# Side-chain swaps in a nanobody against a Dokdonella DUF4352 protein

The starting design is a 114-residue nanobody (VHH) that sits with all three CDR loops against a DUF4352 domain-containing protein from Dokdonella. Nothing here is measured: the structures are predictions, and the effect of each swap is inferred from the computed interface.

Target sequence: MIAQSLRRVGWRQWVWVVIGLALIVLMRKNMLSYDERLAPLPVHGALEQRVVGRTFAVTVKGFRLARSYKTAGGWVSRQQTLVLKTPGIWMSTVVSLEAFQQPVGAVSARVRAADGSYYTAGASDRPTVKGVNLTGEPVLPGLPQNGAYFFELPPAQLVGAHLEFFTAPHVPGSNDALVDIDLGLDKAKVDELVAKAPDEVSLLP

Starting design: DVQLQESGGGLVQAGGSLRLSCAASGSTIDDYDVGWWRQAPGKEREFVARIYGGALTYLADSVKGRFTISIDSAENTLALQMNRLKPEDTAVYYCFALDFFEYWGQGTQVTVSS

Co-folded model of the target and the binder:
């Protein structure tokens, strides 16, 4: 008597429970999509392409490898030259940066390796070239600002690597774009670039 | 500084071929990312082909399969082999070199008649 009524009503109640669980799963999927909208969305591009982000545009005009750089000695070795060596390889990239309507703070650059490792430009003891180095320099609206970023990384990490540009600090929930550029490097091309890399590149004027 | 001088331009019939050459002086061309750009009358300057680091070659989609870019280190020259030329390829072609600064040649005229 009670068991039949409970089974029939319970069966209909369990149908609504299943519907409710399905709605919860659907809402969770929608929330994950919504959370992805709040994350920085990369803007993808290629070499020689003017890639338009939200607050700045970047064009990668060139990149070169070097086994060492020759630079001015700075305050420590005034009027002396230094040779910057690396257990890996040096990479320089020449870019054009454009701010739109407002000045943009320093645009940071990094290499993102295929394994997810990052190699950020402008770390301590990196090459500096007066009037060329973009690390730490604000970008002003108007004429494009040309310059270079310098990276030190293992040569193997160039295979499948991307070059990424972003402003810091990154604020969660902002619509700031990360500009992501595929360098188009497979193993054969990396091996050839490394083999042809000069032993020393002068950064002296 | 590097100085760049283009040569090999001229008039050619559609379907024909030309080879452009860019002689570098004052520096070794191997020290630069090099390439070719072109500008048709009334149009903006347009990317044609590049060599990065002496090894990585890029070609514009409009010229893929028809144009070949190469470096001759012994002659210190950059070449552009242009095959199956079309009237749309008519432009002034500029040699380009980049270290941290841009260096441009004076340009050479290529005219493709139909």
């Amino acid at each position: 008597m009670i068991a039949q009524s409970l089974r029939r009503v319970g069966w209909r109640q369990w149908v609504w429970v299943v519907i409710g669980l399905a709605l919860i799963v659907l809402m969770r999927k929608n929330m994950l999509s919504y959370d992805e909208r709040l994350a920085p969305l990369p803007v993808h591009g290629a070499l020689e392409q003017r890639v338009v982000g939200r607050t700045f545009a970047v064009t990668v005009k060139g990149f070169r490898l070097a086994r060492s750089y020759k630079t001015a000695g700075g305050w420590v070795s005034r009027q002396q030259t230094l040779v910057l060596k690396t257990p890996g390889i040096w990479m320089s990239t020449v870019v054009s940066l454009e701010a739109f309507q407002q000045p943009v703070g320093a645009v940071s650059a990094r290499v993102r390796a295929a394994d997810g490792s990052y190699y950020t430009a402008g770390a301590s003891d990196r090459p500096t070239v007066k009037g060329v180095n973009l690390t730490g320099e604000p970008v002003l609206p108007g004429l494009p600002q040309n310059g270079a970023y310098f990276f030190e990384l293992p040569p193997a990490q160039l295979v499948g690597a991307h070059l990424e540009f972003f402003t810091a600090p990154h604020v969660p929930g902002s619509n700031d774009a990360l500009v992501d550029i595929d360098l188009g490097l497979d193993k054969a091309k990396v091996d050839e670039l490394v083999a042809k890399a000069p032993d020393e590149v002068s950064l002296l004027p | 500084d590097v100085q760049l001088q283009e040569s090999g331009g001229g008039l050619v019939q559609a379907g024909g071929s030309l080879r452009l050459s860019c002689a570098a002086s004052g520096s070794t061309i191997d020290d630069y990312d090099v390439g070719w750009w072109r500008q048709a009358p009334g149009k903006e300057r347009e990317f044609v082909a590049r060599i990065y680091g002496g090894a990585l070659t890029y070609l514009a989609d409009s010229v893929k399969g028809r144009f070949t870019i190469s470096i001759d280190s012994a002659e210190n020259t950059l070449a552009l082999q242009m095959n199956r030329l079309k009237p749309e390829d008519t432009a002034v072609y500029y040699c380009f070199a980049l270290d941290f600064f841009e260096y441009w040649g004076q340009g050479t005229q290529v005219t493709v008649s139909s």

Numbering is sequential along each chain and follows no antibody scheme. In CDR1, D31 and D33 hydrogen-bond to the target strand carrying F63 and R64. CDR2 reaches from the target's L47–E48 loop to its helical residues K189 to K196. In CDR3, F100 rests on a largely hydrophobic target patch formed by S92, V94, V132, A148, F150 and L203.

Each step is compared with the working design, the best so far, which is initially the starting design.

## Step 1: G54W and L98W

In CDR2, the backbone of G54 hydrogen-bonds to target K196, while L98 in CDR3 lies against target K61 and V94. Changing both to tryptophan is predicted to destabilize the complex greatly, and the swaps are dropped. The variant cannot be placed reliably on the target. One or both indole rings may be too bulky for these sites.

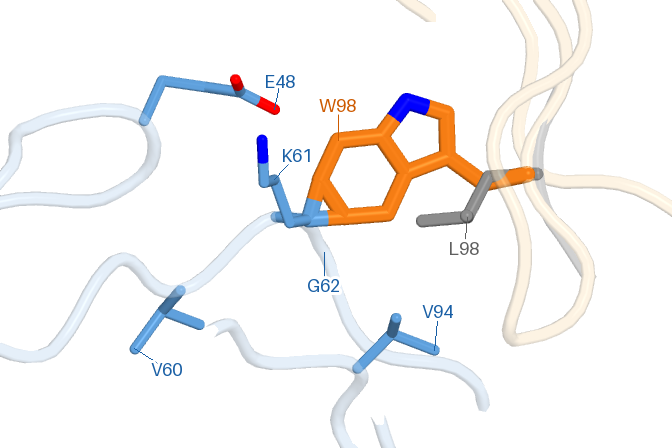
L98W beside target K61, G62 and V94, with the old side chain in gray, the new one in orange and target residues in blue. Dashes in these pictures mark polar contacts in a single prediction; the discussion ignores those that don't recur across predictions.

## Step 2: D31N, L98V and F100I

These swaps alter D31, whose backbone bonds to target R64, along with L98 beside target K61 and V94 and F100 on the hydrophobic patch. Predicted affinity decreases sharply, so the working design stands. N31 keeps the backbone bond, but V98 loses K61, and I100 loses target S92, V94 and A148. Poorer coverage by the smaller CDR3 side chains is the likely cause, although no swap is isolated.

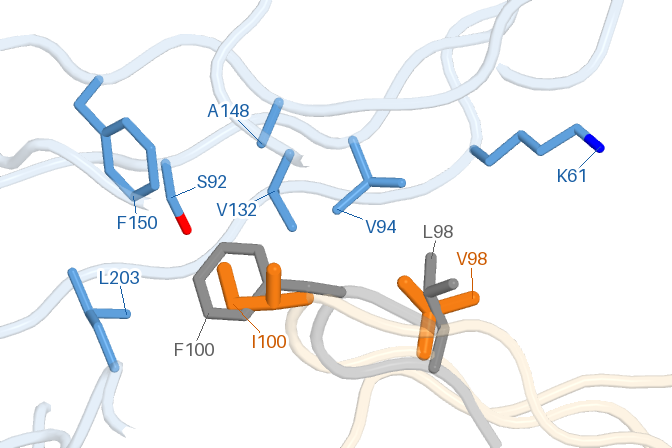
F100I and L98V with target K61, V94, V132, F150 and L203.

## Step 3: T28D and F100V

T28 in CDR1 has no consistent partner on the target, whereas F100 spans the patch. The two swaps are predicted to destabilize the complex strongly and are not kept. D28 likewise finds no lasting contact, V100 reaches only target V132, and binder L56 separates from target F63. Valine is probably too small to replace the ring, though an effect of the added charge cannot be excluded.

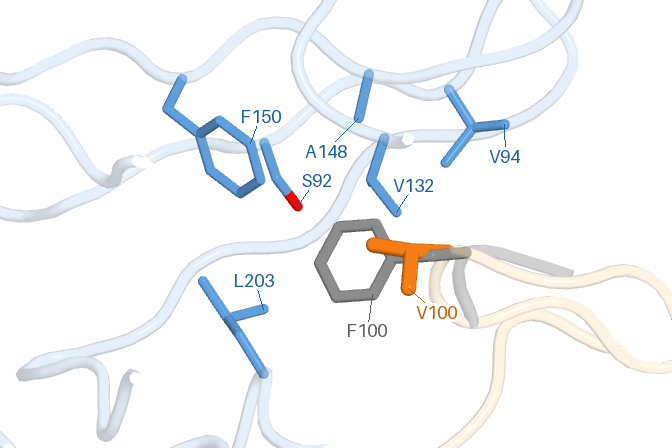
F100V at the target patch around V94, V132 and F150.

## Step 4: D31Y and G53Y

Tyrosine replaces both D31, the backbone partner of target R64, and G53 in CDR2, which grazes target F63, L193 and K196. A large decrease in predicted affinity follows, and the variant is set aside. Its binding geometry is uncertain. A ring at position 53 may crowd the nearby target surface, but D31Y, which removes a negative charge near R64, could also contribute.

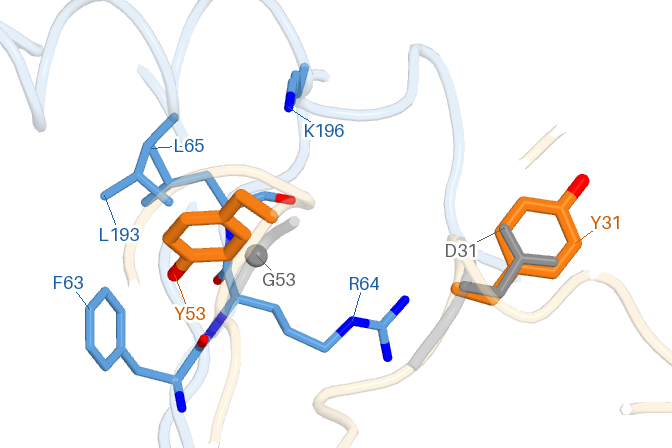
G53Y and D31Y laid onto the working design's pose, near target F63, R64, L193 and K196.

## Step 5: Y58I, F100W and F101W

Y58 in CDR2 touches target L47 and hydrogen-bonds to the backbone of target L183. In CDR3, F100 covers the patch and F101 meets target V132. Together the swaps are predicted to stabilize the complex, and this variant becomes the working design.

I58 keeps L47 without the hydrogen bond, W100 adds target V129 to the existing contacts, and W101 stays on V132. The larger rings may bury more nonpolar surface, but the gain cannot be assigned to one swap.

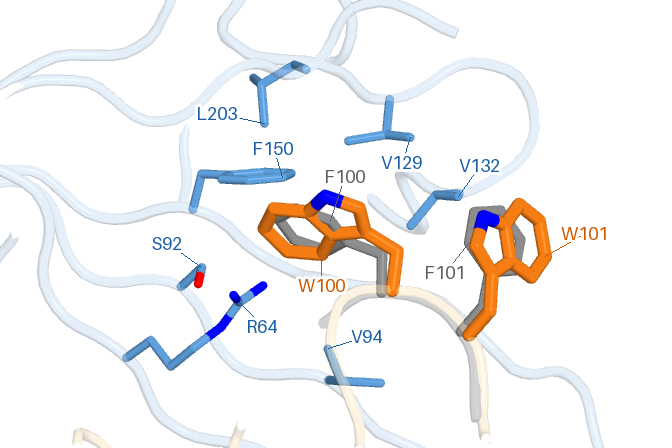
F100W and F101W with target V94, V129, V132, F150 and L203.

## Step 6: Y52V and G54Y

Y52 in CDR2 lies among target L47, E48, G62 and F63 and hydrogen-bonds to E48, while the G54 backbone bonds to target K196. With both replaced, predicted affinity decreases steeply, and neither swap carries forward.

V52 retains only F63, and Y54 meets target R64 and P198 instead of K196. Contacts also shift elsewhere: binder G53 gains a backbone bond to F63, for example, while binder L56 leaves target L185. The new contacts apparently cannot make up for those lost.

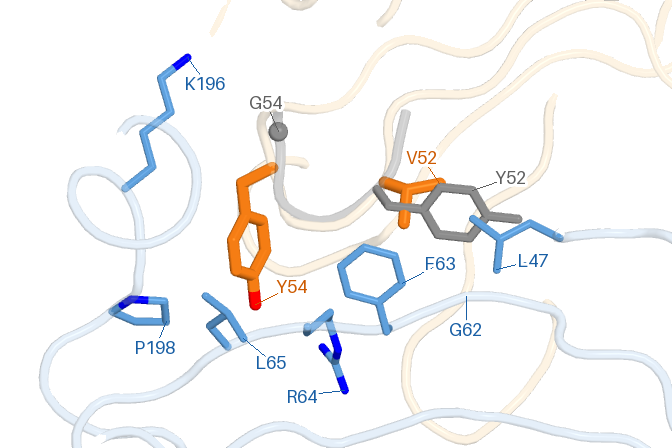
Y52V and G54Y among target L47, F63, R64, K196 and P198.

## Step 7: G54Y, D99Q and W100E

G54 and the CDR3 residue D99 make backbone hydrogen bonds to target K196 and R64, respectively, and W100 occupies the patch. This combination is predicted to destabilize the complex severely and is discarded. No dependable arrangement of the two chains emerges. Burying a glutamate among nonpolar side chains is probably costly, although G54Y also accompanies the loss in step 6.

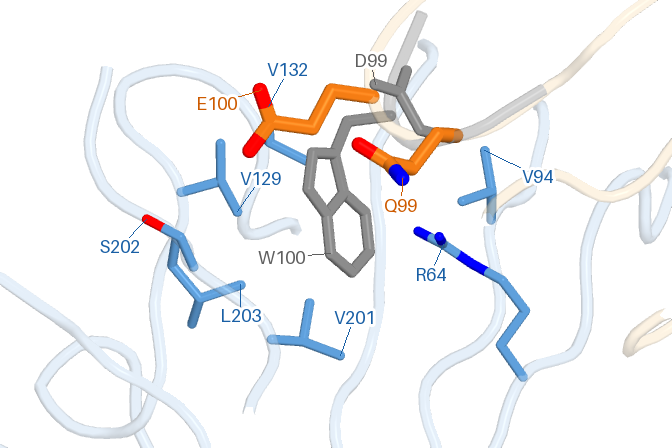
W100E and D99Q overlaid on the working design's pose, with target R64, V94, V132 and L203.

## Step 8: R50I and W100F

R50 in CDR2 forms a salt bridge with target E48 and a hydrogen bond to the backbone of target K61. It becomes isoleucine, while W100 on the patch returns to phenylalanine. Predicted affinity increases, and the working design now carries I50, I58, F100 and W101.

I50 rests against E48 without either polar bond, and F100 gives up target V94 and V129. These contacts do not explain the gain. One possibility is that confining and desolvating the arginine costs more than its bonds return, but the two swaps are not separated.

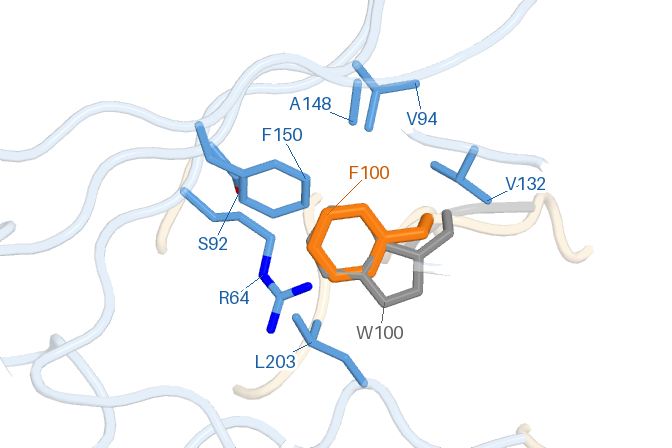
W100F with target S92, V132, A148, F150 and L203.

## Step 9: D33N, F100I and W101F

D33 hydrogen-bonds to the backbone of target F63 and lies against target R64, while F100 sits on the patch and W101 touches target V132. The result is a large decrease in predicted affinity, leaving the working design unchanged. The variant's placement is too uncertain to assign contacts. Losing the ring at position 100 plausibly matters, as in steps 2 and 3, and so might neutralizing D33 beside an arginine.

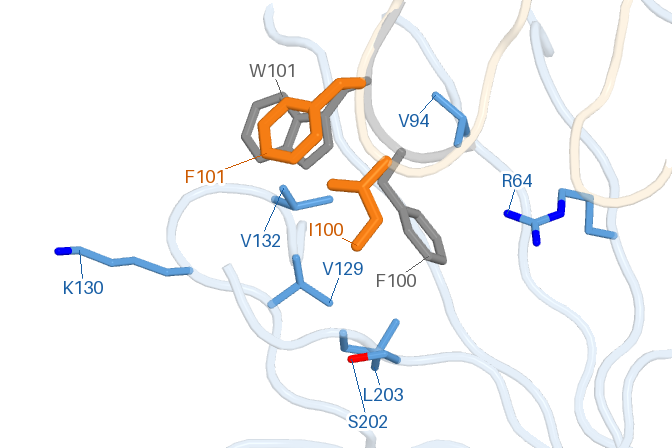
F100I and W101F superimposed on the working design's pose, near target V94, V129, V132 and L203.

## Step 10: D31E, D33Y and D99S

All three aspartates lie near target R64: D31 bonds to it through the backbone, D33 touches it while bonding to target F63, and D99 now only brushes it. The swaps are predicted to destabilize the complex greatly and are rejected. The nanobody has no well-defined position. Tyrosine may be unable to reproduce the short hydrogen-bonding reach of D33, and less negative charge near R64 may add to the loss.

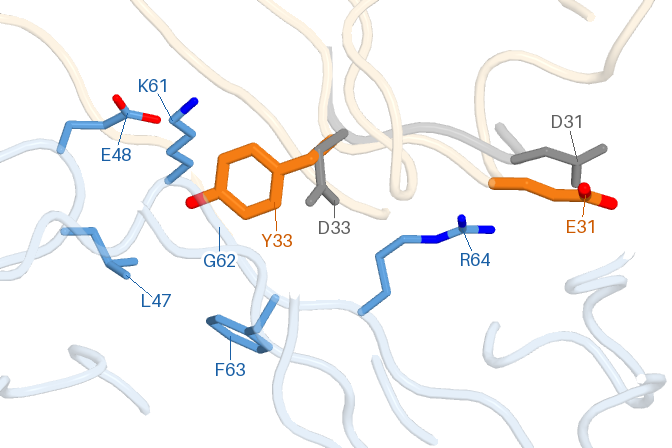
D33Y and D31E beside target K61, G62, F63 and R64.

## Step 11: G54I and D99N

G54 supplies the backbone bond to target K196, and D99 makes marginal contact with target R64 and V94. Predicted affinity decreases, so the working design is retained. I54 touches K196 but no longer hydrogen-bonds to it, and N99 remains peripheral. Glycine may allow a backbone shape that a branched residue resists, though the charge lost at position 99 could also matter.

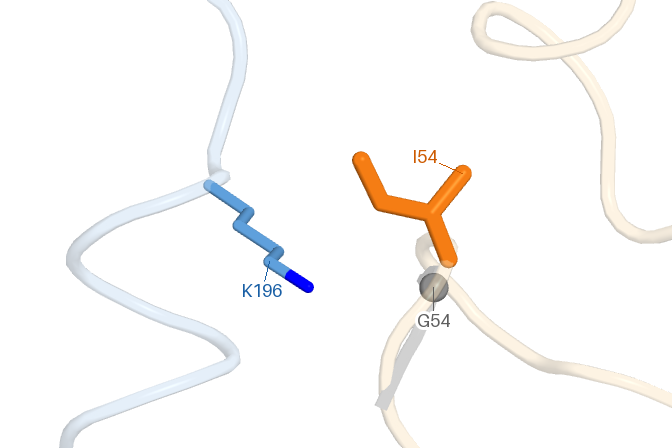
G54I next to target K196.

## Step 12: D31G and A55W

D31 bonds through its backbone to target R64, and A55 in CDR2 sits against E192 and L193 of the target helix. Swapping them is predicted to destabilize the complex strongly, and both changes are dropped.

G31 keeps its bond and W55 adds target K196, but the bond from binder G54 to K196 disappears. Binder L56 trades target L185 for F63 and L193, and binder I58 leaves target L47. The indole may push CDR2 out of place, while glycine could loosen CDR1.

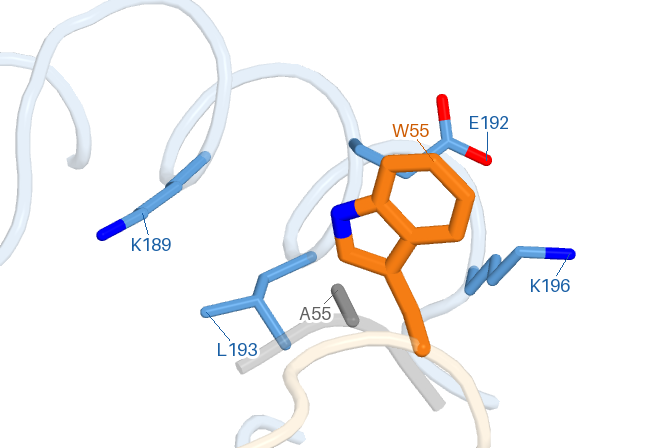
A55W against target K189, E192, L193 and K196.

## Step 13: Y52L and L56W

Y52 bridges target L47, E48, G62 and F63, and its CDR2 neighbor L56 contacts target L185 and K189. Predicted affinity decreases greatly, and the variant is not kept. W56 gains target L47, F63, L183 and L193, but L52 loses L47 and E48, including the hydrogen bond, and binder A55 leaves L193. As in step 6, extra contacts elsewhere seem unable to replace the tyrosine, and W56 may itself crowd the site.

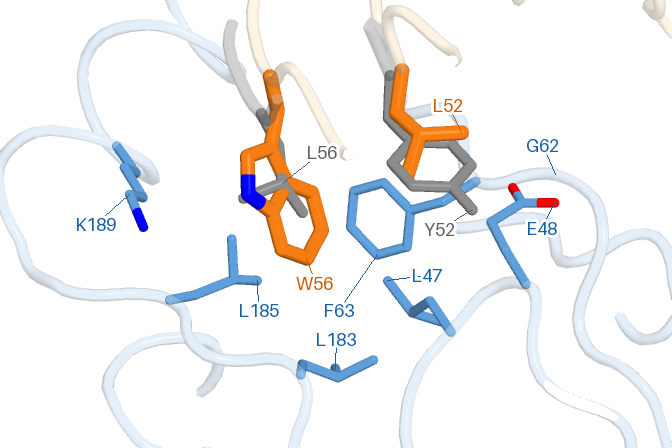
Y52L and L56W with target L47, E48, F63, L185 and K189.

## Step 14: I50L and I58V

I50 and I58 rest on target E48 and L47, respectively. The pair of swaps is predicted to destabilize the complex, so both isoleucines stay. L50 and V58 only skim their partners, which suggests that contact with this target loop depends on side-chain branching and size as well as hydrophobicity.

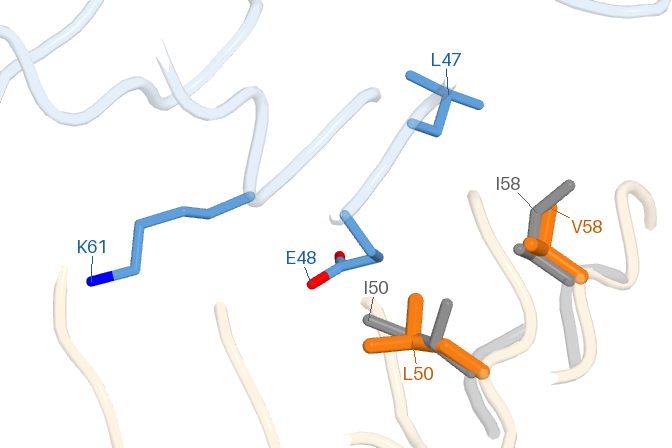
I50L and I58V near target L47, E48 and K61.

## Step 15: D33E and L56N

D33 bonds to the backbone of target F63 beside R64, and L56 lies against target L185 and K189. After these swaps, predicted affinity decreases sharply, and the working design holds. No reliable bound structure is obtained. The longer glutamate may misplace its carboxylate despite keeping the charge, and polar asparagine may suit the leucine's site poorly.

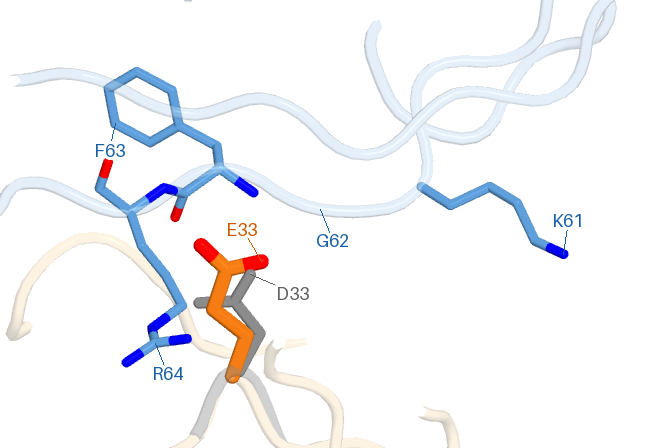
D33E laid onto the working design's pose, beside target G62, F63 and R64.

## The resulting design: R50I, Y58I and F101W

The best design is the one from step 8, whose predicted affinity is much higher than that of the start and whose interface is modelled with confidence. Because position 100 is again phenylalanine, the net gain belongs jointly to R50I, Y58I and F101W.

Final design: DVQLQESGGGLVQAGGSLRLSCAASGSTIDDYDVGWWRQAPGKEREFVAIIYGGALTILADSVKGRFTISIDSAENTLALQMNRLKPEDTAVYYCFALDFWEYWGQGTQVTVSS

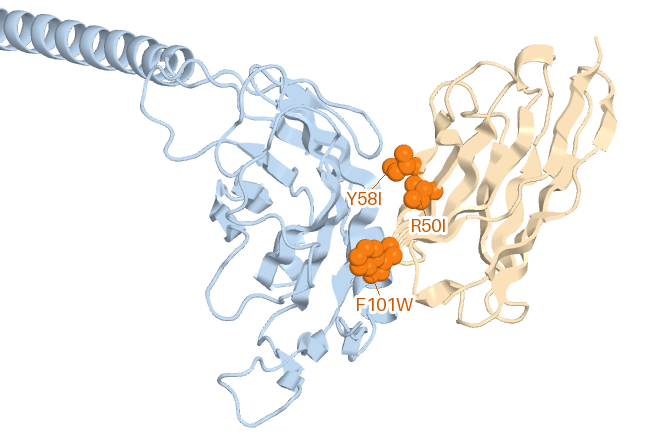
The final complex, with the target in pale blue, the binder in pale orange and the R50I, Y58I and F101W side chains as orange spheres.

## What this target wants from a binder

The predictions favor an aromatic ring, phenylalanine or tryptophan, at binder position 100 on the patch around target V132, F150 and L203, with W101 and L98 alongside. In CDR2 they favor tyrosine at 52 to reach target E48, isoleucines at 50 and 58 against the target's L47–E48 loop, and leucine at 56. Small residues at 53 to 55 suit the space beside the target helix, and aspartate at 33 suits the backbone of target F63. Binder F47 on target E48 and the salt bridge from binder E102 to target K61 persist but are untested.

Because swaps are always made in groups, these preferences are inferences. The predictions disfavor aliphatic or charged residues at 100, added bulk at 53 to 56, and replacement of D33 or Y52. A close fit appears to matter more than extra contacts, since several variants touch new target residues while their predicted affinity decreases.